# Refining a minibinder against a PqqD family chaperone

A lone tryptophan, flanked on a strand by a tyrosine and a glutamine, marked the binding site. It belonged to the target, a lasso peptide biosynthesis PqqD family chaperone from *Streptomyces microflavus*. Every structure and binding effect described here was computed, and nothing was measured.

Target sequence: MSHHLQADVSIVETADGAVLLHQRTGLYWQLNSVGLHVVQGLVRGGSVEQVAEDLSRRYEVQMEQAEADIASVLQQLSEADLIRSAK

Starting minibinder, 92 residues: MSEERERLLKNAYLLEVVMREASPRFSEEVAERLERRGGSYVYRGMSPEELKEYLREEGLDDLIPIVDEIVENPMDFTAEELKRRIREALSQ

A model of the two together, with the target as the first chain:
Amino acid sequence: MSHHLQADVSIVETADGAVLLHQRTGLYWQLNSVGLHVVQGLVRGGSVEQVAEDLSRRYEVQMEQAEADIASVLQQLSEADLIRSAK
Amino acid sequence: MSEERERLLKNAYLLEVVMREASPRFSEEVAERLERRGGSYVYRGMSPEELKEYLREEGLDDLIPIVDEIVENPMDFTAEELKRRIREALSQ
Repeated sequence: MSHHLQADVSIVETADGAVLLHQRTGLYWQLNSVGLHVVQGLVRGGSVEQVAEDLSRRYEVQMEQAEADIASVLQQLSEADLIRSAK
Repeated sequence: MSEERERLLKNAYLLEVVMREASPRFSEEVAERLERRGGSYVYRGMSPEELKEYLREEGLDDLIPIVDEIVENPMDFTAEELKRRIREALSQ
């Protein structure tokens, strides 16, 4: 499973995370630094398991929580038409 | 095209700065939702209209003109100058 930002989505990194802009609608979303880490890991080709292992190690969370958090981020970004998944 | 994208991104970034600087109570609630312990790493940003309504509800009406200035001329701001201006307004 691979993940990509939609073509009409712009991202700008901030000191505390990032802002994602959907150009067609003008709506924007905020990511904290953990959320940005998740998006970057997945877009660079990391698996959910690999990103979850990295989160678990870096932020001292259980793997189950890290996987749930990643699933939640993906669901929200997909519902907002910011990200797509492909095999 | 690139210029309009840059303006929209800067507008969104500066509105986020206003929200984070303007309300210690909102900042505490936002901080929990933005920190991984709250389980939320992403959420939709407020539109200028939503932010102005939030500021009215919190008694921070003095900040509303800053929101209007950002919408009109986002490229005229730096984040550091905006933060200073907001902090000064709140210390009044």

The binder's first helix lay across target S10, V12, L21 and Y28. Its short strand and the adjoining loops paired with the target's backbone, joining binder Y41, Y43 and G45 to target N32, Q30 and Y28, respectively. Each trial made substitutions in the best design so far, the incumbent, and was judged against it.

## Trial 1: R5→H, L9→I, E35→D, G45→N

In the binder's first helix, R5 hydrogen-bonded to target S10, and L9 rested on target S10, V12 and L21. E35, in the second helix, grazed target N32, while G45 paired with target Y28.

The variant ranked worse and was dropped. No reliable pose emerged. Shortening the arginine or placing a β-branched residue in the helix may have hurt, but no substitution was isolated.

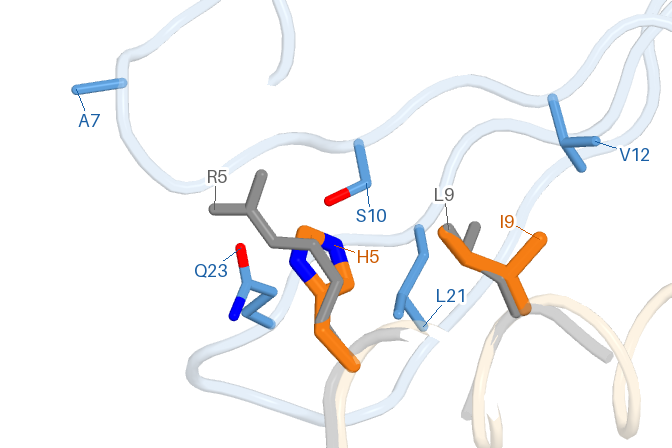
R5→H and L9→I laid onto the incumbent's pose, with old side chains gray, new ones orange, and target S10, V12, L21 and Q23 blue. Each close-up shows one of several predicted models, with close polar atoms joined by dashes; a bond that most other predictions lack is treated as absent in the text.

## Trial 2: Y43→D

On the binder's strand, Y43 met target Q30 through both backbone pairing and side-chain packing.

Predicted binding was essentially unchanged, so the incumbent stayed. Aspartate gave up the packing but kept the backbone hydrogen bond, suggesting that the ring contributed little.

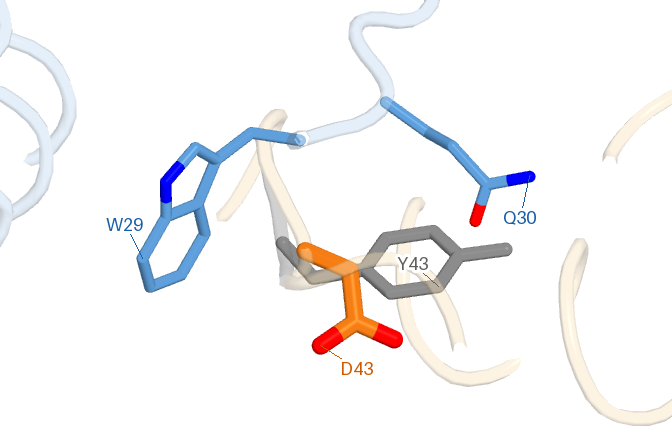
Y43→D beside target W29 and Q30.

## Trial 3: Y43→W

The same tyrosine, lying against target Q30, was exchanged for a larger ring.

This variant ranked about level with the incumbent and was not kept. Tryptophan preserved the pairing, added a hydrogen bond to target Q30 and reached target N32. Since very different side chains fared alike, the backbone probably mattered most here.

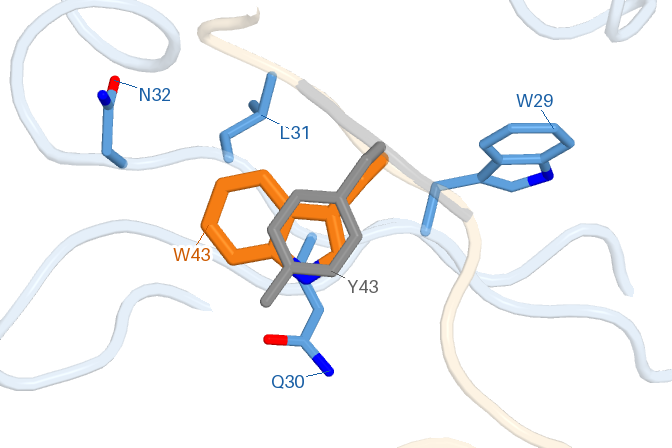
Y43→W with target W29, Q30, L31 and N32.

## Trial 4: M19→E, V42→E, Y43→R, G45→Y

M19, in the binder's first helix, had no steady partner. On the strand, V42 nestled against target W29, L31 and Q76, while Y43 and G45 paired with target Q30 and Y28.

Predicted binding was far weaker, and the incumbent stood. The variant could not be placed with confidence. A charge in valine's largely nonpolar surroundings was a plausible cause, though the other substitutions could have contributed.

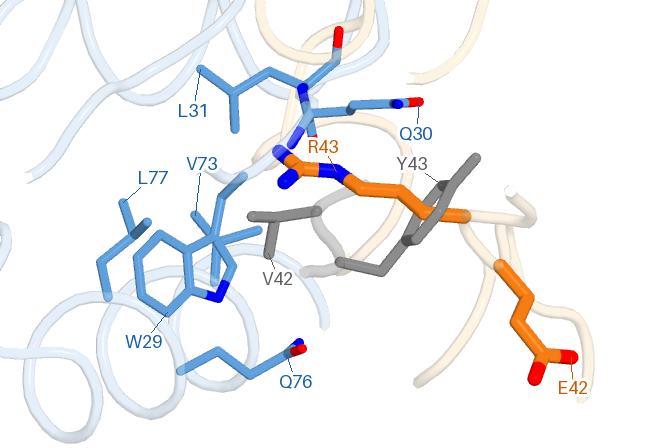
V42→E and Y43→R laid onto the incumbent's pose near target W29, Q30, L31 and Q76.

## Trial 5: L34→N, S40→A

L34, in the binder's second helix, touched target N32 and made a backbone hydrogen bond to it. Loop residue S40 only brushed that asparagine.

The pair ranked better and was carried forward. N34 now contacted target D16, while A40 lay against target V34 and hydrogen-bonded through its backbone to target D69. The changed partners suggested that this segment had resettled, through either substitution or both.

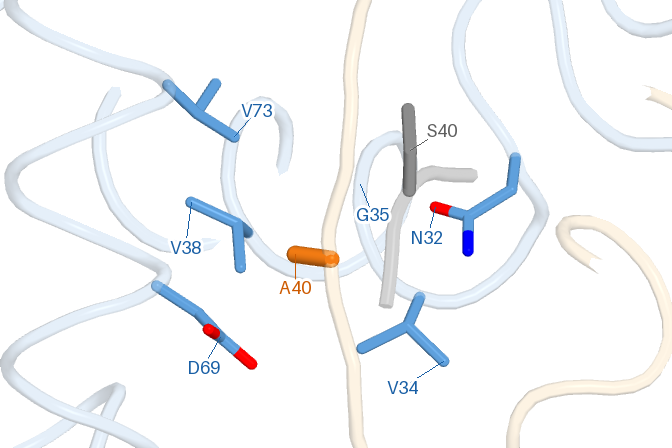
S40→A near target N32, V34 and D69, with the old binder laid onto the new pose.

## Trial 6: Y41→N

In the new incumbent, loop residue Y41 held target N32 through backbone hydrogen bonds.

The ranking hardly moved, and tyrosine stayed. Asparagine made the same bonds, although binder N34 lost touch with target D16. The aromatic ring appeared dispensable.

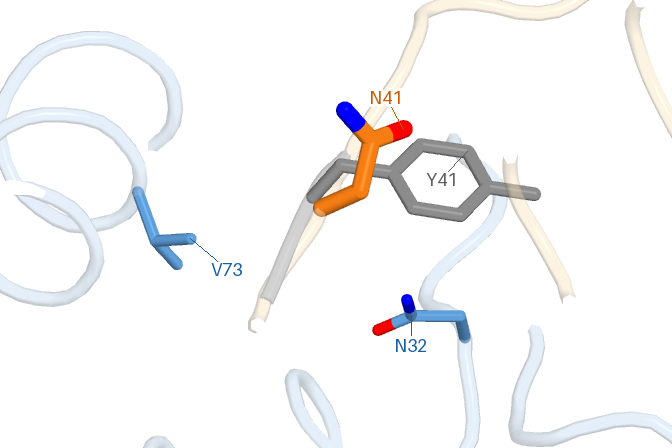
Y41→N beside target N32 and V73.

## Trial 7: G39→L, G45→L, P48→A

The binder's loop glycines G39 and G45 made backbone hydrogen bonds to target N32 and Y28, respectively. P48, in the third helix, had no lasting contact.

Weaker predicted binding left the incumbent in place. Yet L39 gained packing against target V34, L55, Y59 and V61, and L45 against target Y28, W29 and Q30, while binder N34 slipped off target D16. These mostly added contacts did not explain the result.

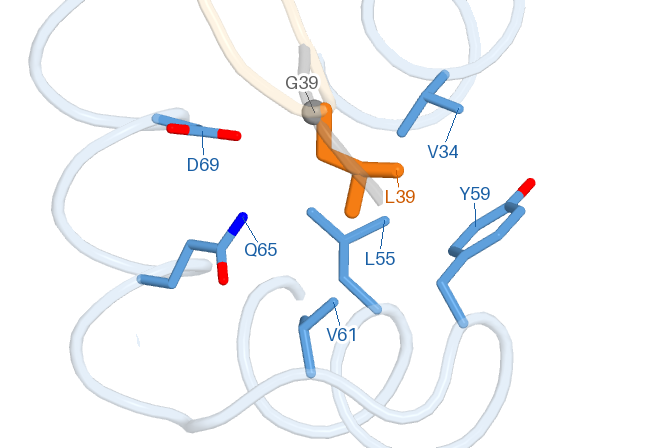
G39→L among target V34, L55, Y59 and V61.

## Trial 8: R5→P, A12→G, E16→F, R44→L

Along the binder's first helix, R5 touched target S10 and Q23, A12 target Y28, and E16 target Q30. Strand residue R44 lay against target W29.

The variant ranked far worse and was discarded, with no dependable pose. Proline and glycine both tend to destabilize helices, which offered one possible explanation.

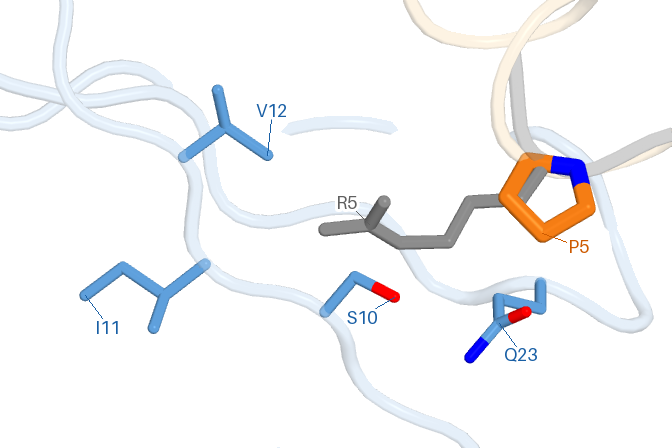
R5→P laid onto the incumbent's pose near target S10, V12 and Q23.

## Trial 9: L8→K, A12→R, E16→T

All three positions lay in the binder's first helix, where L8 contacted target L21 and Q23, A12 target Y28, and E16 target Q30.

Predicted binding was stronger, and this design became the incumbent. K8 and R12 still rested on target L21 and Y28, and added hydrogen bonds to the backbone of target Q23 and G26, respectively. T16 touched target Y28 and Q30. The helix may have seated better, but no single substitution could be credited.

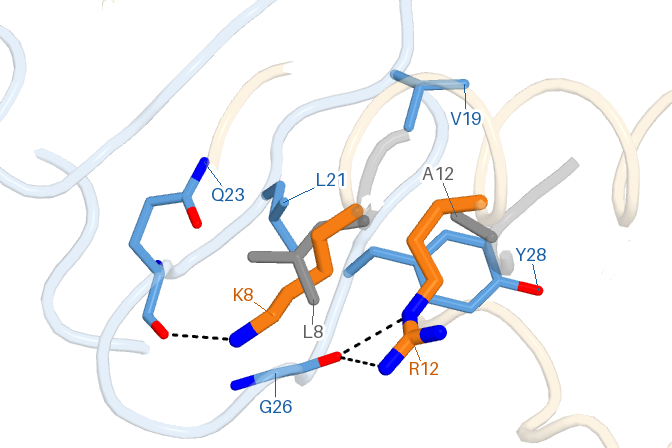
L8→K and A12→R with target L21, Q23, G26 and Y28.

## Trial 10: V42→N

The binder's strand residue V42 sat among target W29, L31, V73 and Q76.

This one change made predicted binding far weaker, so valine remained. No trustworthy pose was found. Asparagine is close to valine in size, so the likely cost was burying a polar amide in a hydrophobic pocket. Glutamate in trial 4 fitted the same reading.

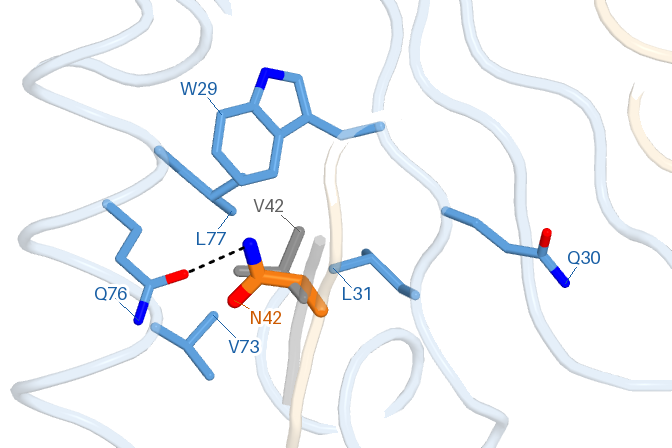
V42→N with target W29, L31, V73, Q76 and L77.

## Trial 11: R5→H, K8→M, R44→W, G45→Y

From the binder's helix, R5 and K8 hydrogen-bonded to the backbone of target A7 and Q23. R44 leaned on target W29, and G45 paired with target Y28.

The incumbent stayed, as the variant ranked far worse and its placement was uncertain. Lost hydrogen bonds or crowding by two adjacent aromatic rings might have been responsible.

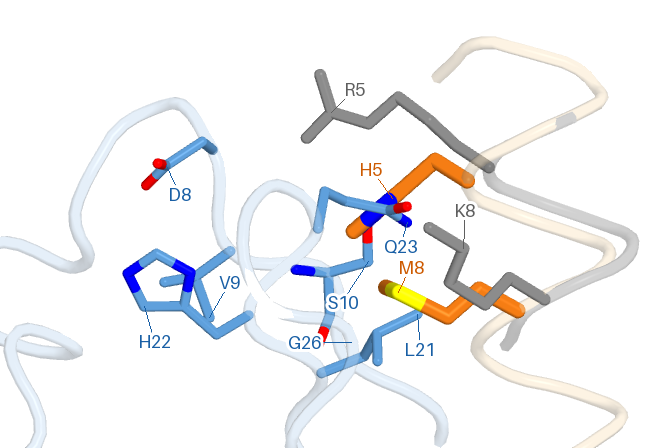
R5→H and K8→M laid onto the incumbent's pose near target S10, L21 and Q23.

## Trial 12: R12→Q, R37→N

Binder R12 lay on target Y28 and bonded to the backbone of target G26. Loop residue R37 scarcely reached target Q65.

Predicted binding proved far weaker, and neither change was kept. Q12 nevertheless retained both interactions, and N37 remained marginal. Binder T16 and Y43 each lost a contact with target Q30, but such small shifts did not readily explain so large a decline.

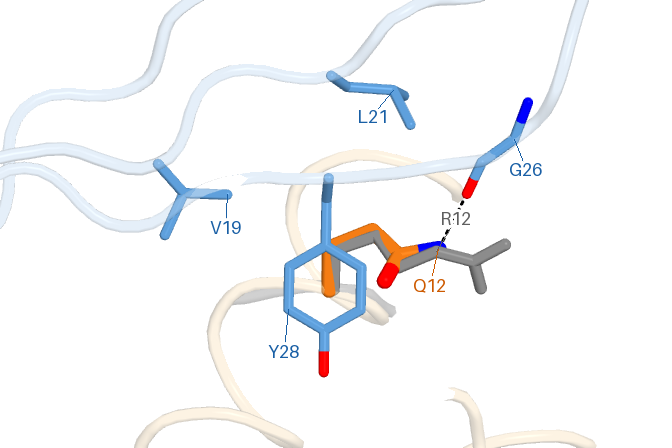
R12→Q beside target L21, G26 and Y28.

## Trial 13: R12→E, R36→L

Here the charge was reversed at binder R12, next to target G26 and Y28. R36, in the second helix, had no consistent partner.

Ranking far worse, the variant was set aside without a credible pose. Glutamate cannot donate a hydrogen bond to a backbone carbonyl and might have been repelled there, though a role for R36→L remained possible.

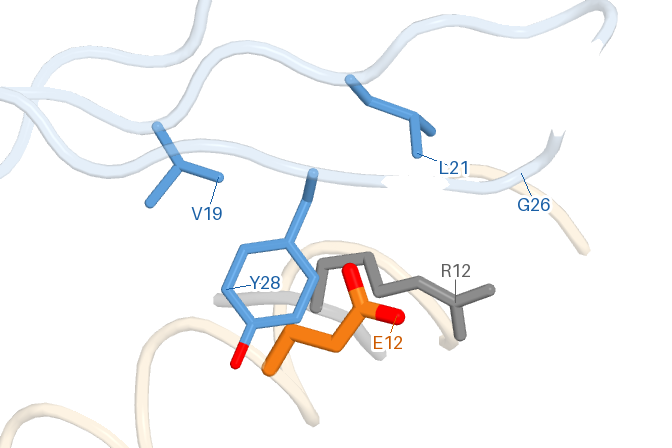
R12→E with target V19, L21, G26 and Y28.

## Trial 14: G38→L, Y41→G

In the binder's loop, G38 skimmed target V34 and V61, while Y41 both touched and hydrogen-bonded to target N32.

The result ranked worse, leaving the incumbent unchanged. L38 found no steady partner, and G41 kept only the backbone pairing. Because asparagine had been tolerated at position 41, altered loop shape or flexibility seemed a likelier cause than the missing ring.

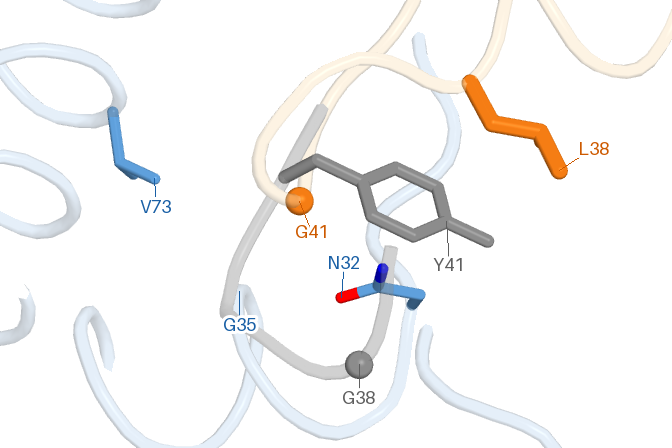
Y41→G and G38→L with target N32, G35 and V73.

## Trial 15: R12→A

Binder R12, still contacting target G26 and Y28, reverted to the starting alanine.

Predicted binding grew stronger, and the reversion was adopted. A12 lost the hydrogen bond but stayed against target Y28, and binder Y13 gained contact with target V12. A small side chain probably let the helix fit more closely. The gain in trial 9 therefore likely came from L8→K, E16→T or both.

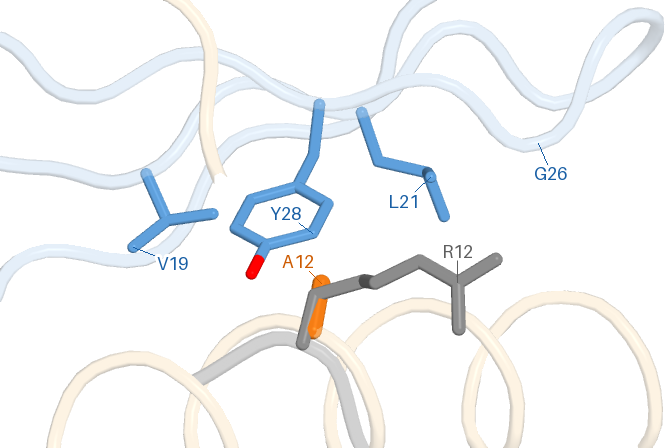
R12→A beside target L21, G26 and Y28.

## Trial 16: T16→Y, A40→G, Y41→A, G45→L

Binder T16 touched target Y28 and Q30 from the first helix. In the loops, A40 contacted target V34 and D69, while Y41 and G45 paired with target N32 and Y28.

The combination ranked better and became the incumbent. Y16 spread over target T14, V19 and Q30. G40 bonded to target N32, and A41 kept its pairing while reaching target V73 and Q76. L45, also still paired, covered target Y28, W29 and Q30. Broader packing around an intact strand may have helped, although G45→L had also appeared in the lower-ranked variant of trial 7.

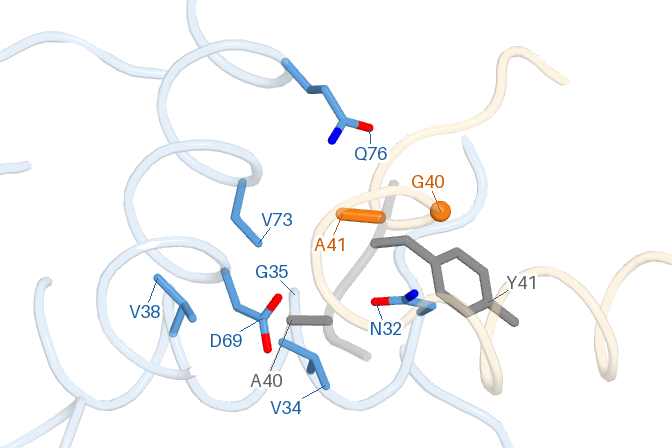
Y41→A and A40→G near target N32, V34, D69, V73 and Q76.

## The final design

The design from trial 16 was the best overall and ranked far better than the start. It carried L8→K, E16→Y, L34→N, S40→G, Y41→A and G45→L.

Final sequence: MSEERERKLKNAYLLYVVMREASPRFSEEVAERNERRGGGAVYRLMSPEELKEYLREEGLDDLIPIVDEIVENPMDFTAEELKRRIREALSQ

In its confidently modelled interface, two unchanged binder arginines had taken on new roles: R33 hydrogen-bonded to target Q30, and R37 formed a salt bridge with target D69.

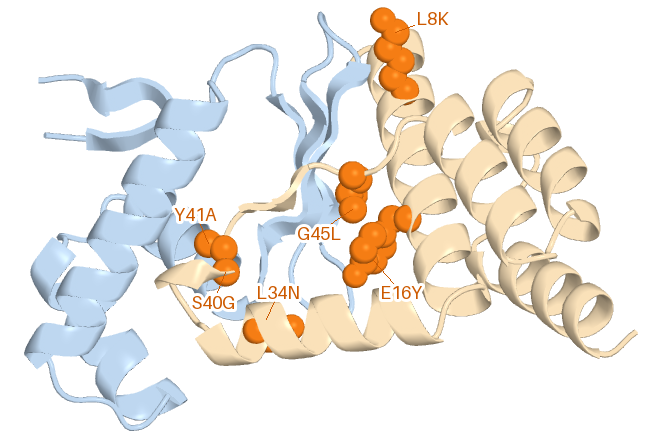
The final complex, with the target pale blue, the binder pale orange and side chains that differ from the start as orange spheres.

## What this target wanted from a binder

The predictions favored backbone pairing from binder positions 41, 43 and 45 to target N32, Q30 and Y28, with a nonpolar valine at 42 beside target W29. Side-chain identity mattered less at 41 and 43. Along the first helix, they preferred alanine to arginine at 12, against target Y28. The best design also had leucines at 9 and 45, tyrosine at 16, and arginines at 20 and 37 facing target D16 and D69, though none was tested alone.

The clearest thing to avoid was a polar side chain at binder position 42. Grouped substitutions also cautioned against proline or glycine in the first helix, glutamate or glutamine at 12, and tyrosine at 45. Extra contacts alone did not ensure stronger predicted binding.